Editing an antibody Fv against a PqqD family protein

The target was a PqqD family protein from Knoellia sinensis: MMFRVPDSVAYDVIEADSDHGIGSQAGAAETVYLLSLPDGVPLVLSGMGAILWLLAAEGVTDVASAVASATGESVGSIEPLIRDYLESLVADGLLEHRPV

The starting Fv, with residues prefixed H: (heavy) or L: (light) and numbered sequentially along each chain, was: VH: QVQLVQSGAEVKKPGASVKLSCKASGFTFTNAIISWVRQAPGQGLEWMGEIFPEDGGTNYAQKFQGRVTITADTSTSTAYMELSSLRSEDTAVYYCARTPVRPPGPGFYEYIPYFDSWGQGTLVTVSS VL: DIQMTQSPSSLSASVGDKVTITCHASQGIMKALAWYQQKPGKAPKPLIYAASRLQSGVPSRFSGGGSGADYTLTISSLQPEDFATYYCQQLYDPPYTFGQGTKVEIK

Predicted structure:
């Protein structure tokens, strides 16, 4: 399943100055600021949530496989959690499914 | 009710260190970012740094880098801020403040950036 | 660092007046902007988050607005309990800087 950023969502990526920043134990050095236009509130994602949103926003074909390769986890063990999280972002309007 | 209760006032000499505490109650301590903010007498507010107790991650304002250490003890729901090499210009009221973080799956952290609750403040006086 | 400039630094007003305080960020901050009220000897109290969202328990006479780099706090009809110092804060890029404050005094 492929995703994209809705036209109505502004975003920015803020890199941490050190390896000890918030979310660093989950392997992410970045935070993602998301804002649904015109009336949304800023929402910050950090840790694995930031990584998953970024991979999905870039159009990665299989986010769960990419994460499994990077972490050494089995695809089967992490895929349901990743799918549920990405679908929650779709439900919140912060991602959308890419048209075929 | 969310509460942040801070340790009592401190009087220190220049060159000493101070370690302040901020005890949380009324929320899950690991579902929050705790920031430290100071206010010199008659002055505005200055953000010093933050900790996410869930993973121990910290960010510090560069002005305080090397002098400030923020820690958390999840077993007591208490955040700490230690400031070393004290000078007279460090005389201020020090506040802790909370940003709520939504409960994640492993490593999934989401929040709206603001401080929804503040401690009562701790006066630190640095004088010869 | 993002600099936050409030205007005015102080103002005098009467009960019932409309008060507007502005906050200018040195860059866009994507509505990661909060307003706090502080009375002497007390901790700051949250009023507005996300530029325009009212904190629970805050009277509806307070409102916030703006986008990009420019934000406002409005008190539509000033009450005796509203005489205080008001601070904006950006929470977009650390360090999460505050404006210098606006003191609202009795005329």
């Amino acid at each position: 399943m492929m995703f994209r950023v809705p036209d109505s969502v502004a975003y920015d990526v803020i890199e941490a100055d050190s390896d000890h920043g918030i979310g660093s134990q989950a392997g992410a050095a970045e935070t993602v600021y998301l804002l649904s236009l015109p009336d949304g509130v800023p929402l910050v994602l950090s840790g694995m949530g930031a990584i998953l949103w970024l991979l999905a926003a870039e159009g990665v074909t299989d986010v769960a496989s990419a994460v499994a390769s990077a972490t050494g986890e089995s695809v089967g063990s992490i895929e349901p959690l990743i799918r549920d999280y990405l679908e929650s972002l779709v439900a919140d309007g912060l991602l959308e499914h890419r048209p075929v | 009710q969310v509460q942040l209760v801070q340790s009592g006032a401190e009087v220190k000499k220049p060159g000493a260190s101070v370690k302040l505490s901020c005890k949380a109650s009324g929320f899950t301590f690991t579902n929050a970012i705790i920031s430290w903010v100071r206010q010199a007498p008659g002055q505005g507010l200055e953000w010093m740094g933050e900790i996410f107790p869930e993973d121990g991650g910290t960010n510090y304002a560069q002005k305080f880098q090397g002098r400030v250490t923020i820690t958390a003890d999840t077993s007591t729901s208490t955040a700490y801020m230690e400031l070393s090499s004290l000078r007279s210009e460090d005389t201020a009221v020090y506040y802790c403040a909370r940003t709520p973080v939504r409960p994640p799956g492993p490593g999934f952290y989401e929040y709206i950036p603001y401080f929804d609750s503040w401690g009562q403040g701790t006066l630190v006086t640095v004088s010869s | 660092d993002i600099q936050m400039t409030q205007s005015p630094s102080s103002l005098s007003a009467s009960v019932g007046d409309k008060v507007t305080i502005t906050c200018h960020a040195s860059q866009g901050i994507m509505k990661a902007l909060a307003w706090y009220q502080q009375k002497p000897g007390k901790a700051p109290k949250p009023l507005i988050y996300a530029a325009s969202r009212l904190q629970s328990g805050v009277p509806s006479r307070f409102s916030g607005g703006g986008s990009g780099a420019d934000y406002t706090l409005t008190i539509s009809s000033l009450q005796p309990e509203d005489f205080a110092t008001y601070y904006c804060q950006q929470l977009y890029d650390p360090p999460y800087t505050f404006g210098q404050g606006t003191k609202v005094e009795i005329k």

All structures and binding changes here were computed by a model assessing predicted interfaces, and none was measured.

The first step was H:Phe52Tyr + H:Glu110Met. H:Phe52, in CDR-H2, rested on target Ile22, and H:Glu110, in CDR-H3, on target Leu45. Predicted affinity decreased, so the starting design remained the incumbent. The tyrosine kept the old contact and the methionine added target Leu43, which left the loss unexplained.

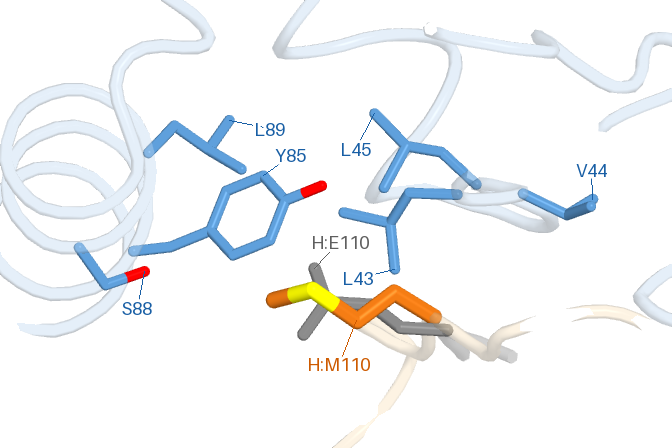
H:Glu110Met near target Leu43 and Leu45, with the old side chain gray, the new one orange and target residues blue. Throughout, dashed lines are the polar contacts of just the one model drawn; some don't hold up in repeat predictions, and the text doesn't count them.

The next step, H:Phe52Tyr + H:Glu54Asp + H:Glu110Met, also shortened a CDR-H2 glutamate that had no stable target contact. It scored about level with the incumbent, which stayed. H:Tyr52 now met target Ala28 and hydrogen-bonded to Ser46, H:Arg102 formed a salt bridge with target Asp92, and packing on target Ile22 was lost. Only H:Glu54Asp distinguished this variant from the previous one, so it may have helped indirectly, by changing how the loops sat.

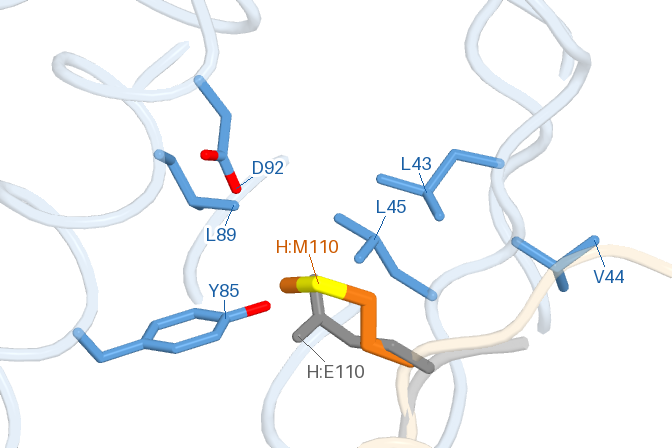
H:Glu110Met beside target Leu43, Leu45 and Asp92.

H:Phe52Tyr + H:Gly57Asn changed the ring on target Ile22 and a glycine that grazed target His20, Gly21 and Ile22. The modelled interaction got much weaker. The asparagine reached target Gln25, but the tyrosine found no partner, and H:Asp55 and H:Thr58 lost hydrogen bonds to the target backbone. A side chain at H:57 may have disturbed the fit between these loops.

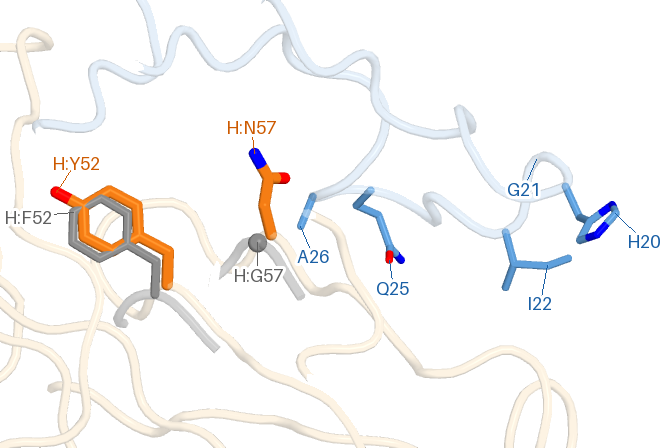
H:Gly57Asn + H:Phe52Tyr near target His20, Ile22 and Gln25.

In H:Pro106Asn + L:Leu91Phe + L:Asp93Val, the original proline brushed target Met48, the leucine's backbone hydrogen-bonded to target Tyr33, and the aspartate skimmed target Ile14. The combination was predicted to be harmful. The new residues made the same contacts, so any cost perhaps lay in loop shape or internal packing.

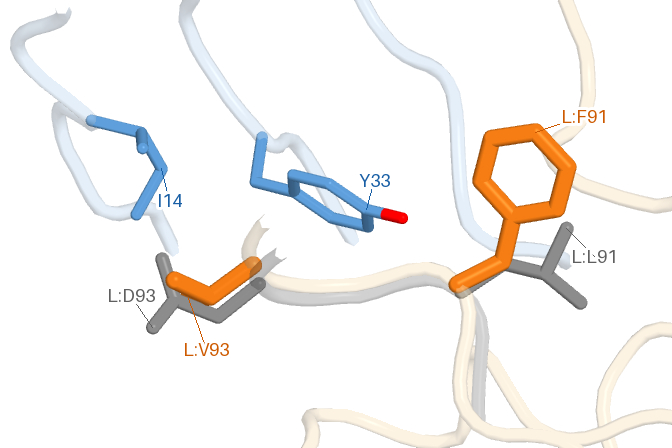
L:Leu91Phe + L:Asp93Val beside target Ile14 and Tyr33.

H:Glu54Asp + H:Val101Ile + H:Glu110Met altered two residues without lasting target contacts and the glutamate on target Leu45. Predicted affinity increased, and this design became the incumbent. H:Met110 covered target Leu43 and Leu45, and the salt bridge from H:Arg102 to target Asp92 appeared again, while packing on target Ile22 disappeared. Methionine plausibly suited the leucines better than a carboxylate did, although the first step showed that it did not guarantee a gain.

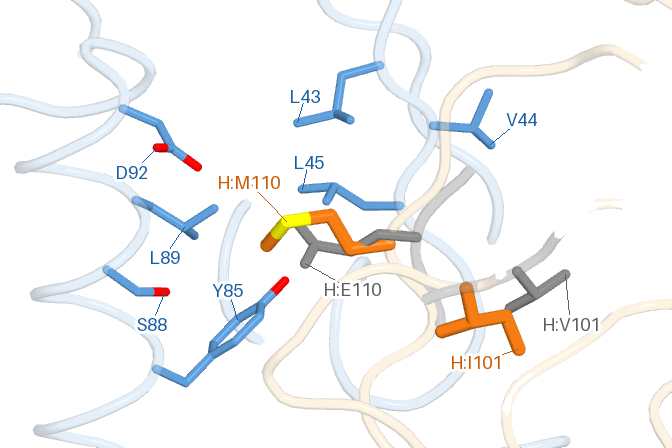
H:Glu110Met + H:Val101Ile with target Leu43, Leu45 and Asp92.

H:Phe108Tyr + H:Pro113Trp came next. The phenylalanine sat among target Leu52, Leu81 and Tyr85, and the proline lay on target Pro42 and Val44. The variant scored far below the incumbent. The tyrosine traded target Leu81 for Met48, and the tryptophan held only Val44. A hydroxyl may have been costly in that hydrophobic pocket, or the indole too bulky for the proline's place.

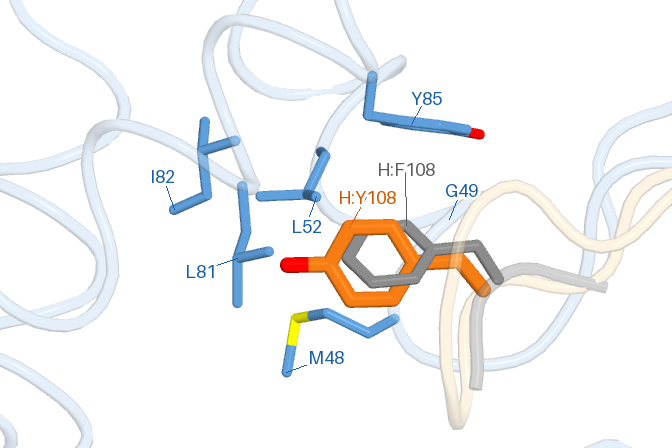
H:Phe108Tyr among target Met48, Leu52, Leu81 and Tyr85.

H:Ala32Ser + H:Pro104Thr replaced a CDR-H1 alanine with no regular target partner and a proline lying against target Tyr85. The pair was predicted to be advantageous and was carried forward. The serine found no partner either, the threonine kept Tyr85, and H:Phe108 gained target Gly49. A subtle adjustment of CDR-H3 may have seated that ring better, though neither edit could be credited alone.

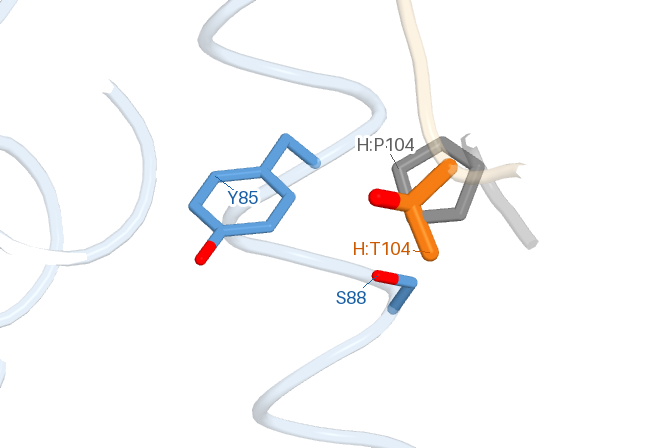
H:Pro104Thr beside target Tyr85 and Ser88.

In H:Asp55Ser + H:Phe108Leu, the aspartate by now had no stable contact, whereas the phenylalanine touched target Met48, Gly49, Leu52, Leu81 and Tyr85. The modelled interaction got weaker. The serine stayed unengaged, and leucine retained only Met48 and Tyr85, suggesting that a smaller hydrophobic side chain underfilled the pocket between the target's helices.

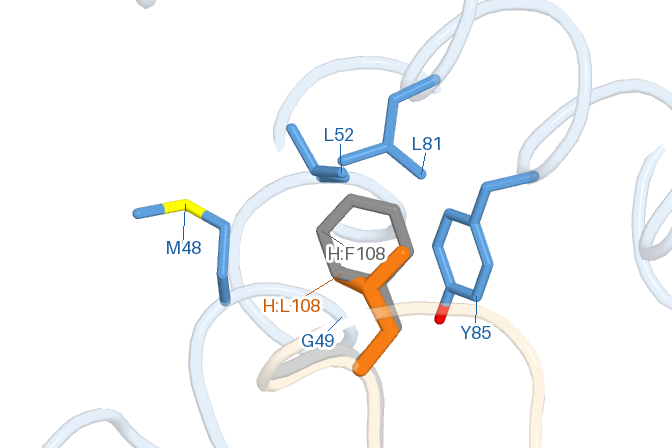
H:Phe108Leu among target Met48, Gly49, Leu52, Leu81 and Tyr85.

H:Ser32Ala + H:Thr104Pro + H:Met110Glu restored three starting residues. The serine had no partner, the threonine touched target Tyr85, and the methionine lay across target Leu43, Leu45 and Leu89. Predicted affinity decreased. The proline lost Tyr85, while the glutamate lost Leu89 and sat close to target Asp92. Charge repulsion and reduced packing probably both contributed.

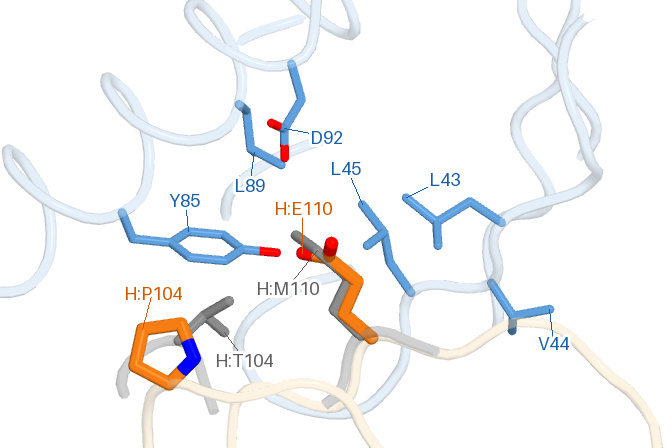
H:Met110Glu + H:Thr104Pro near target Tyr85, Leu89 and Asp92.

H:Arg102Lys + L:Ile29Val exchanged the arginine paired with target Asp92 and an isoleucine outside the interface. The step was predicted to be tolerated, with no clear gain, and the incumbent stayed. Lysine did not maintain the salt bridge, and valine made no contact. The bridge therefore seemed to contribute little, as is common when water competes for both charges.

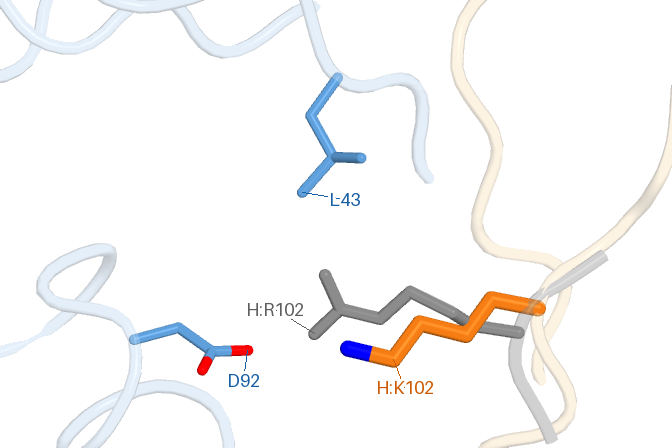
H:Arg102Lys near target Leu43 and Asp92.

H:Gly56Arg + H:Met110Glu changed an unengaged glycine and the methionine on the target's leucine patch. The result scored below the incumbent. The arginine hydrogen-bonded to target Ser46 and touched Gly47, but the glutamate again lost target Leu89 and approached Asp92. This recurrence strengthened the inference that a negative charge was poorly suited to H:110.

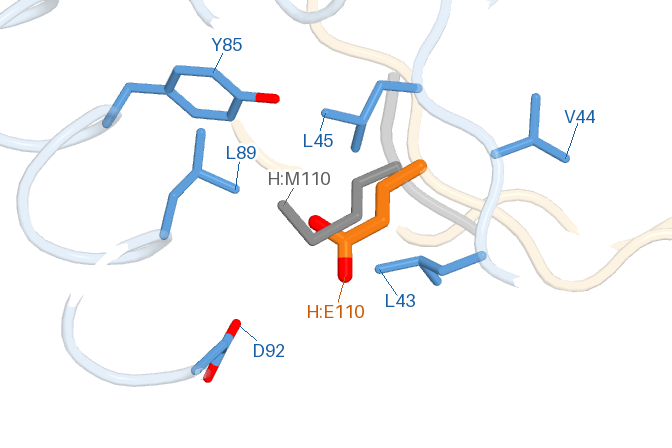
H:Met110Glu beside target Leu43, Leu45, Leu89 and Asp92.

Next came H:Phe52Pro + L:Leu91Ser + L:Tyr92Leu. H:Phe52 only grazed target Ser46, and both light-chain residues bonded to target Tyr33 through their backbones. L:Tyr92 also lay against target Asp12, Ile14 and Tyr33 and hydrogen-bonded to Asp12. Predicted affinity decreased sharply. The proline made no contact and the light-chain pair kept only Tyr33. The binder shifted, and CDR-H3 lost backbone bonds to target Ser46 and Met48. Removing the tyrosine was a plausible cause, though the other edits could have distorted their loops.

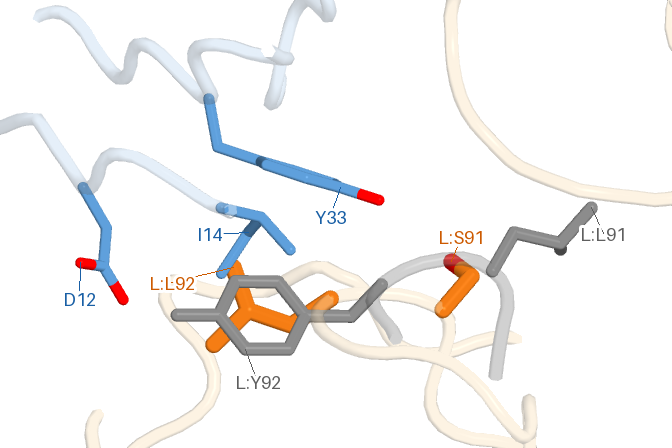
L:Tyr92Leu + L:Leu91Ser beside target Asp12, Ile14 and Tyr33.

L:Lys31Phe + L:Ala32Met altered CDR-L1, where both residues touched target Pro42, and the lysine also met target Leu35 and hydrogen-bonded to the Pro38 backbone. The pair was predicted to be very damaging. Phenylalanine kept only Leu35. Methionine added target Tyr33, but L:Met30 lost that contact, and H:Met110 and H:Pro113 each lost some packing. The added bulk probably displaced neighbours that already fitted.

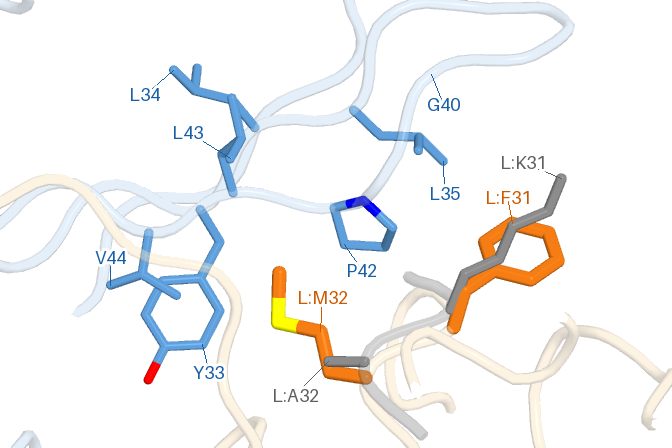
L:Ala32Met + L:Lys31Phe near target Tyr33, Leu35 and Pro42.

H:Tyr114Gly + L:Leu91Gly involved a tyrosine with no persistent target contact and the leucine whose backbone bonded to target Tyr33. The modelled interaction weakened. That bond survived, so the contacts offered no explanation. The missing side chains may have supported the loops from within the antibody, and glycine would also have added flexibility.

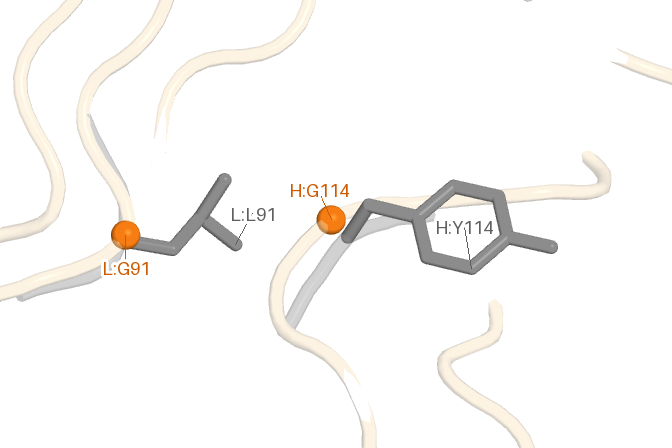
L:Leu91Gly + H:Tyr114Gly, with no target residue near enough to be drawn.

H:Met110Tyr + L:Lys31Phe replaced the methionine on the target's leucines and the lysine bonded to target Pro38. This design scored far below the incumbent. The tyrosine left target Leu89, reached Leu94 and hydrogen-bonded to Asp92, while the phenylalanine lost the Pro38 bond. H:Gly107 and H:Tyr109 also lost their backbone bonds to the target. The larger ring at H:110 may have lifted CDR-H3, but L:Lys31Phe, common to two large losses, was also suspect.

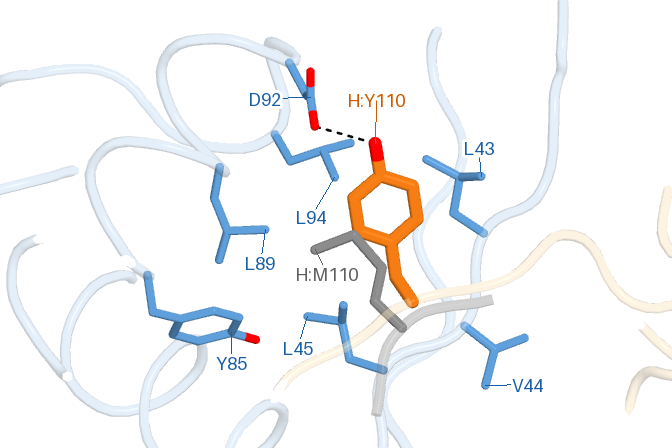
H:Met110Tyr among target Leu43, Leu45, Asp92 and Leu94.

H:Phe52Tyr + H:Pro103Ile changed the ring that brushed target Ser46 and a proline without a target partner. Predicted affinity increased, making this the incumbent. H:Tyr52 pressed against Ser46 and hydrogen-bonded to it, while the isoleucine stayed unengaged. H:Pro106 gained target Leu81, H:Tyr109 gained target Gly47, and H:Gly107 added a backbone bond to target Gly49, although H:Thr104 left target Tyr85. Since the same tyrosine had appeared in level and losing variants, its value probably depended on context, perhaps here a reshaped CDR-H3.

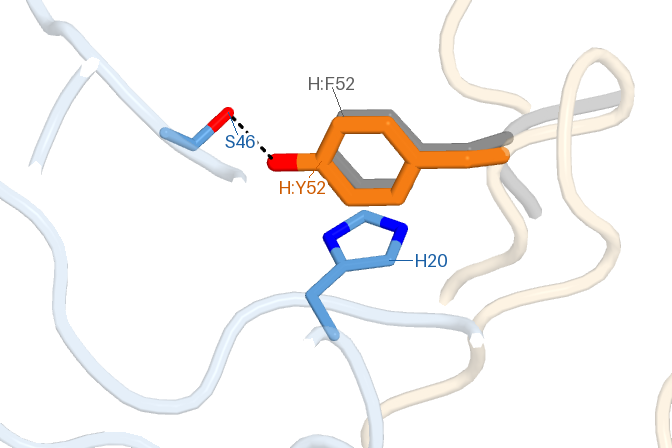
H:Phe52Tyr near target His20 and Ser46.

The best design overall carried H:Ala32Ser + H:Phe52Tyr + H:Glu54Asp + H:Val101Ile + H:Pro103Ile + H:Pro104Thr + H:Glu110Met. It scored far above the start, and its interface was predicted with confidence.

Its sequence was: VH: QVQLVQSGAEVKKPGASVKLSCKASGFTFTNSIISWVRQAPGQGLEWMGEIYPDDGGTNYAQKFQGRVTITADTSTSTAYMELSSLRSEDTAVYYCARTPIRITGPGFYMYIPYFDSWGQGTLVTVSS VL: DIQMTQSPSSLSASVGDKVTITCHASQGIMKALAWYQQKPGKAPKPLIYAASRLQSGVPSRFSGGGSGADYTLTISSLQPEDFATYYCQQLYDPPYTFGQGTKVEIK

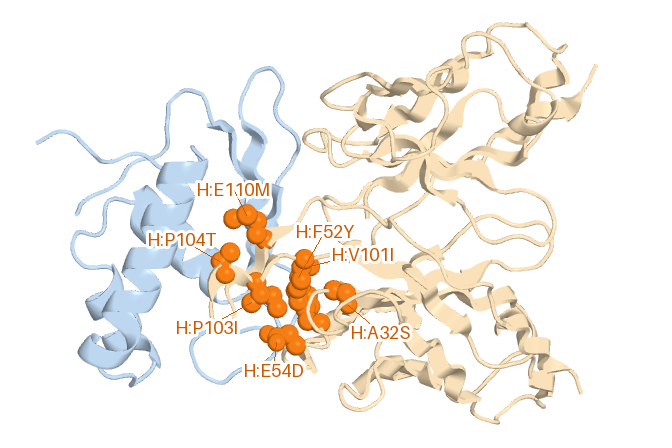
The whole final complex, with the target pale blue, the binder pale orange and side chains that differ from the start as orange spheres.

The predictions favored a CDR-H3 laid backbone to backbone against the target, with H:Gly107, H:Tyr109 and H:Tyr111 bonding along the stretch from target Val44 to Gly49. They favored phenylalanine at H:108 for the pocket around target Leu52 and Tyr85, and a flexible, uncharged methionine at H:110 for target Leu43 and Leu45. Compact H:Pro113 suited target Pro42 and Val44, and tyrosine at H:52 appeared acceptable when it could bond to target Ser46.

On the light chain, the predictions favored the original residues: L:Tyr92 against target Asp12, Ile14 and Tyr33, lysine and a small alanine at L:31 and L:32, and leucine at L:91. They argued against a negative charge near target Asp92, extra bulk at snug positions, and edits that gained side-chain contacts at the expense of CDR-H3's backbone bonds. Because every step combined edits, these preferences for individual positions remained inferences.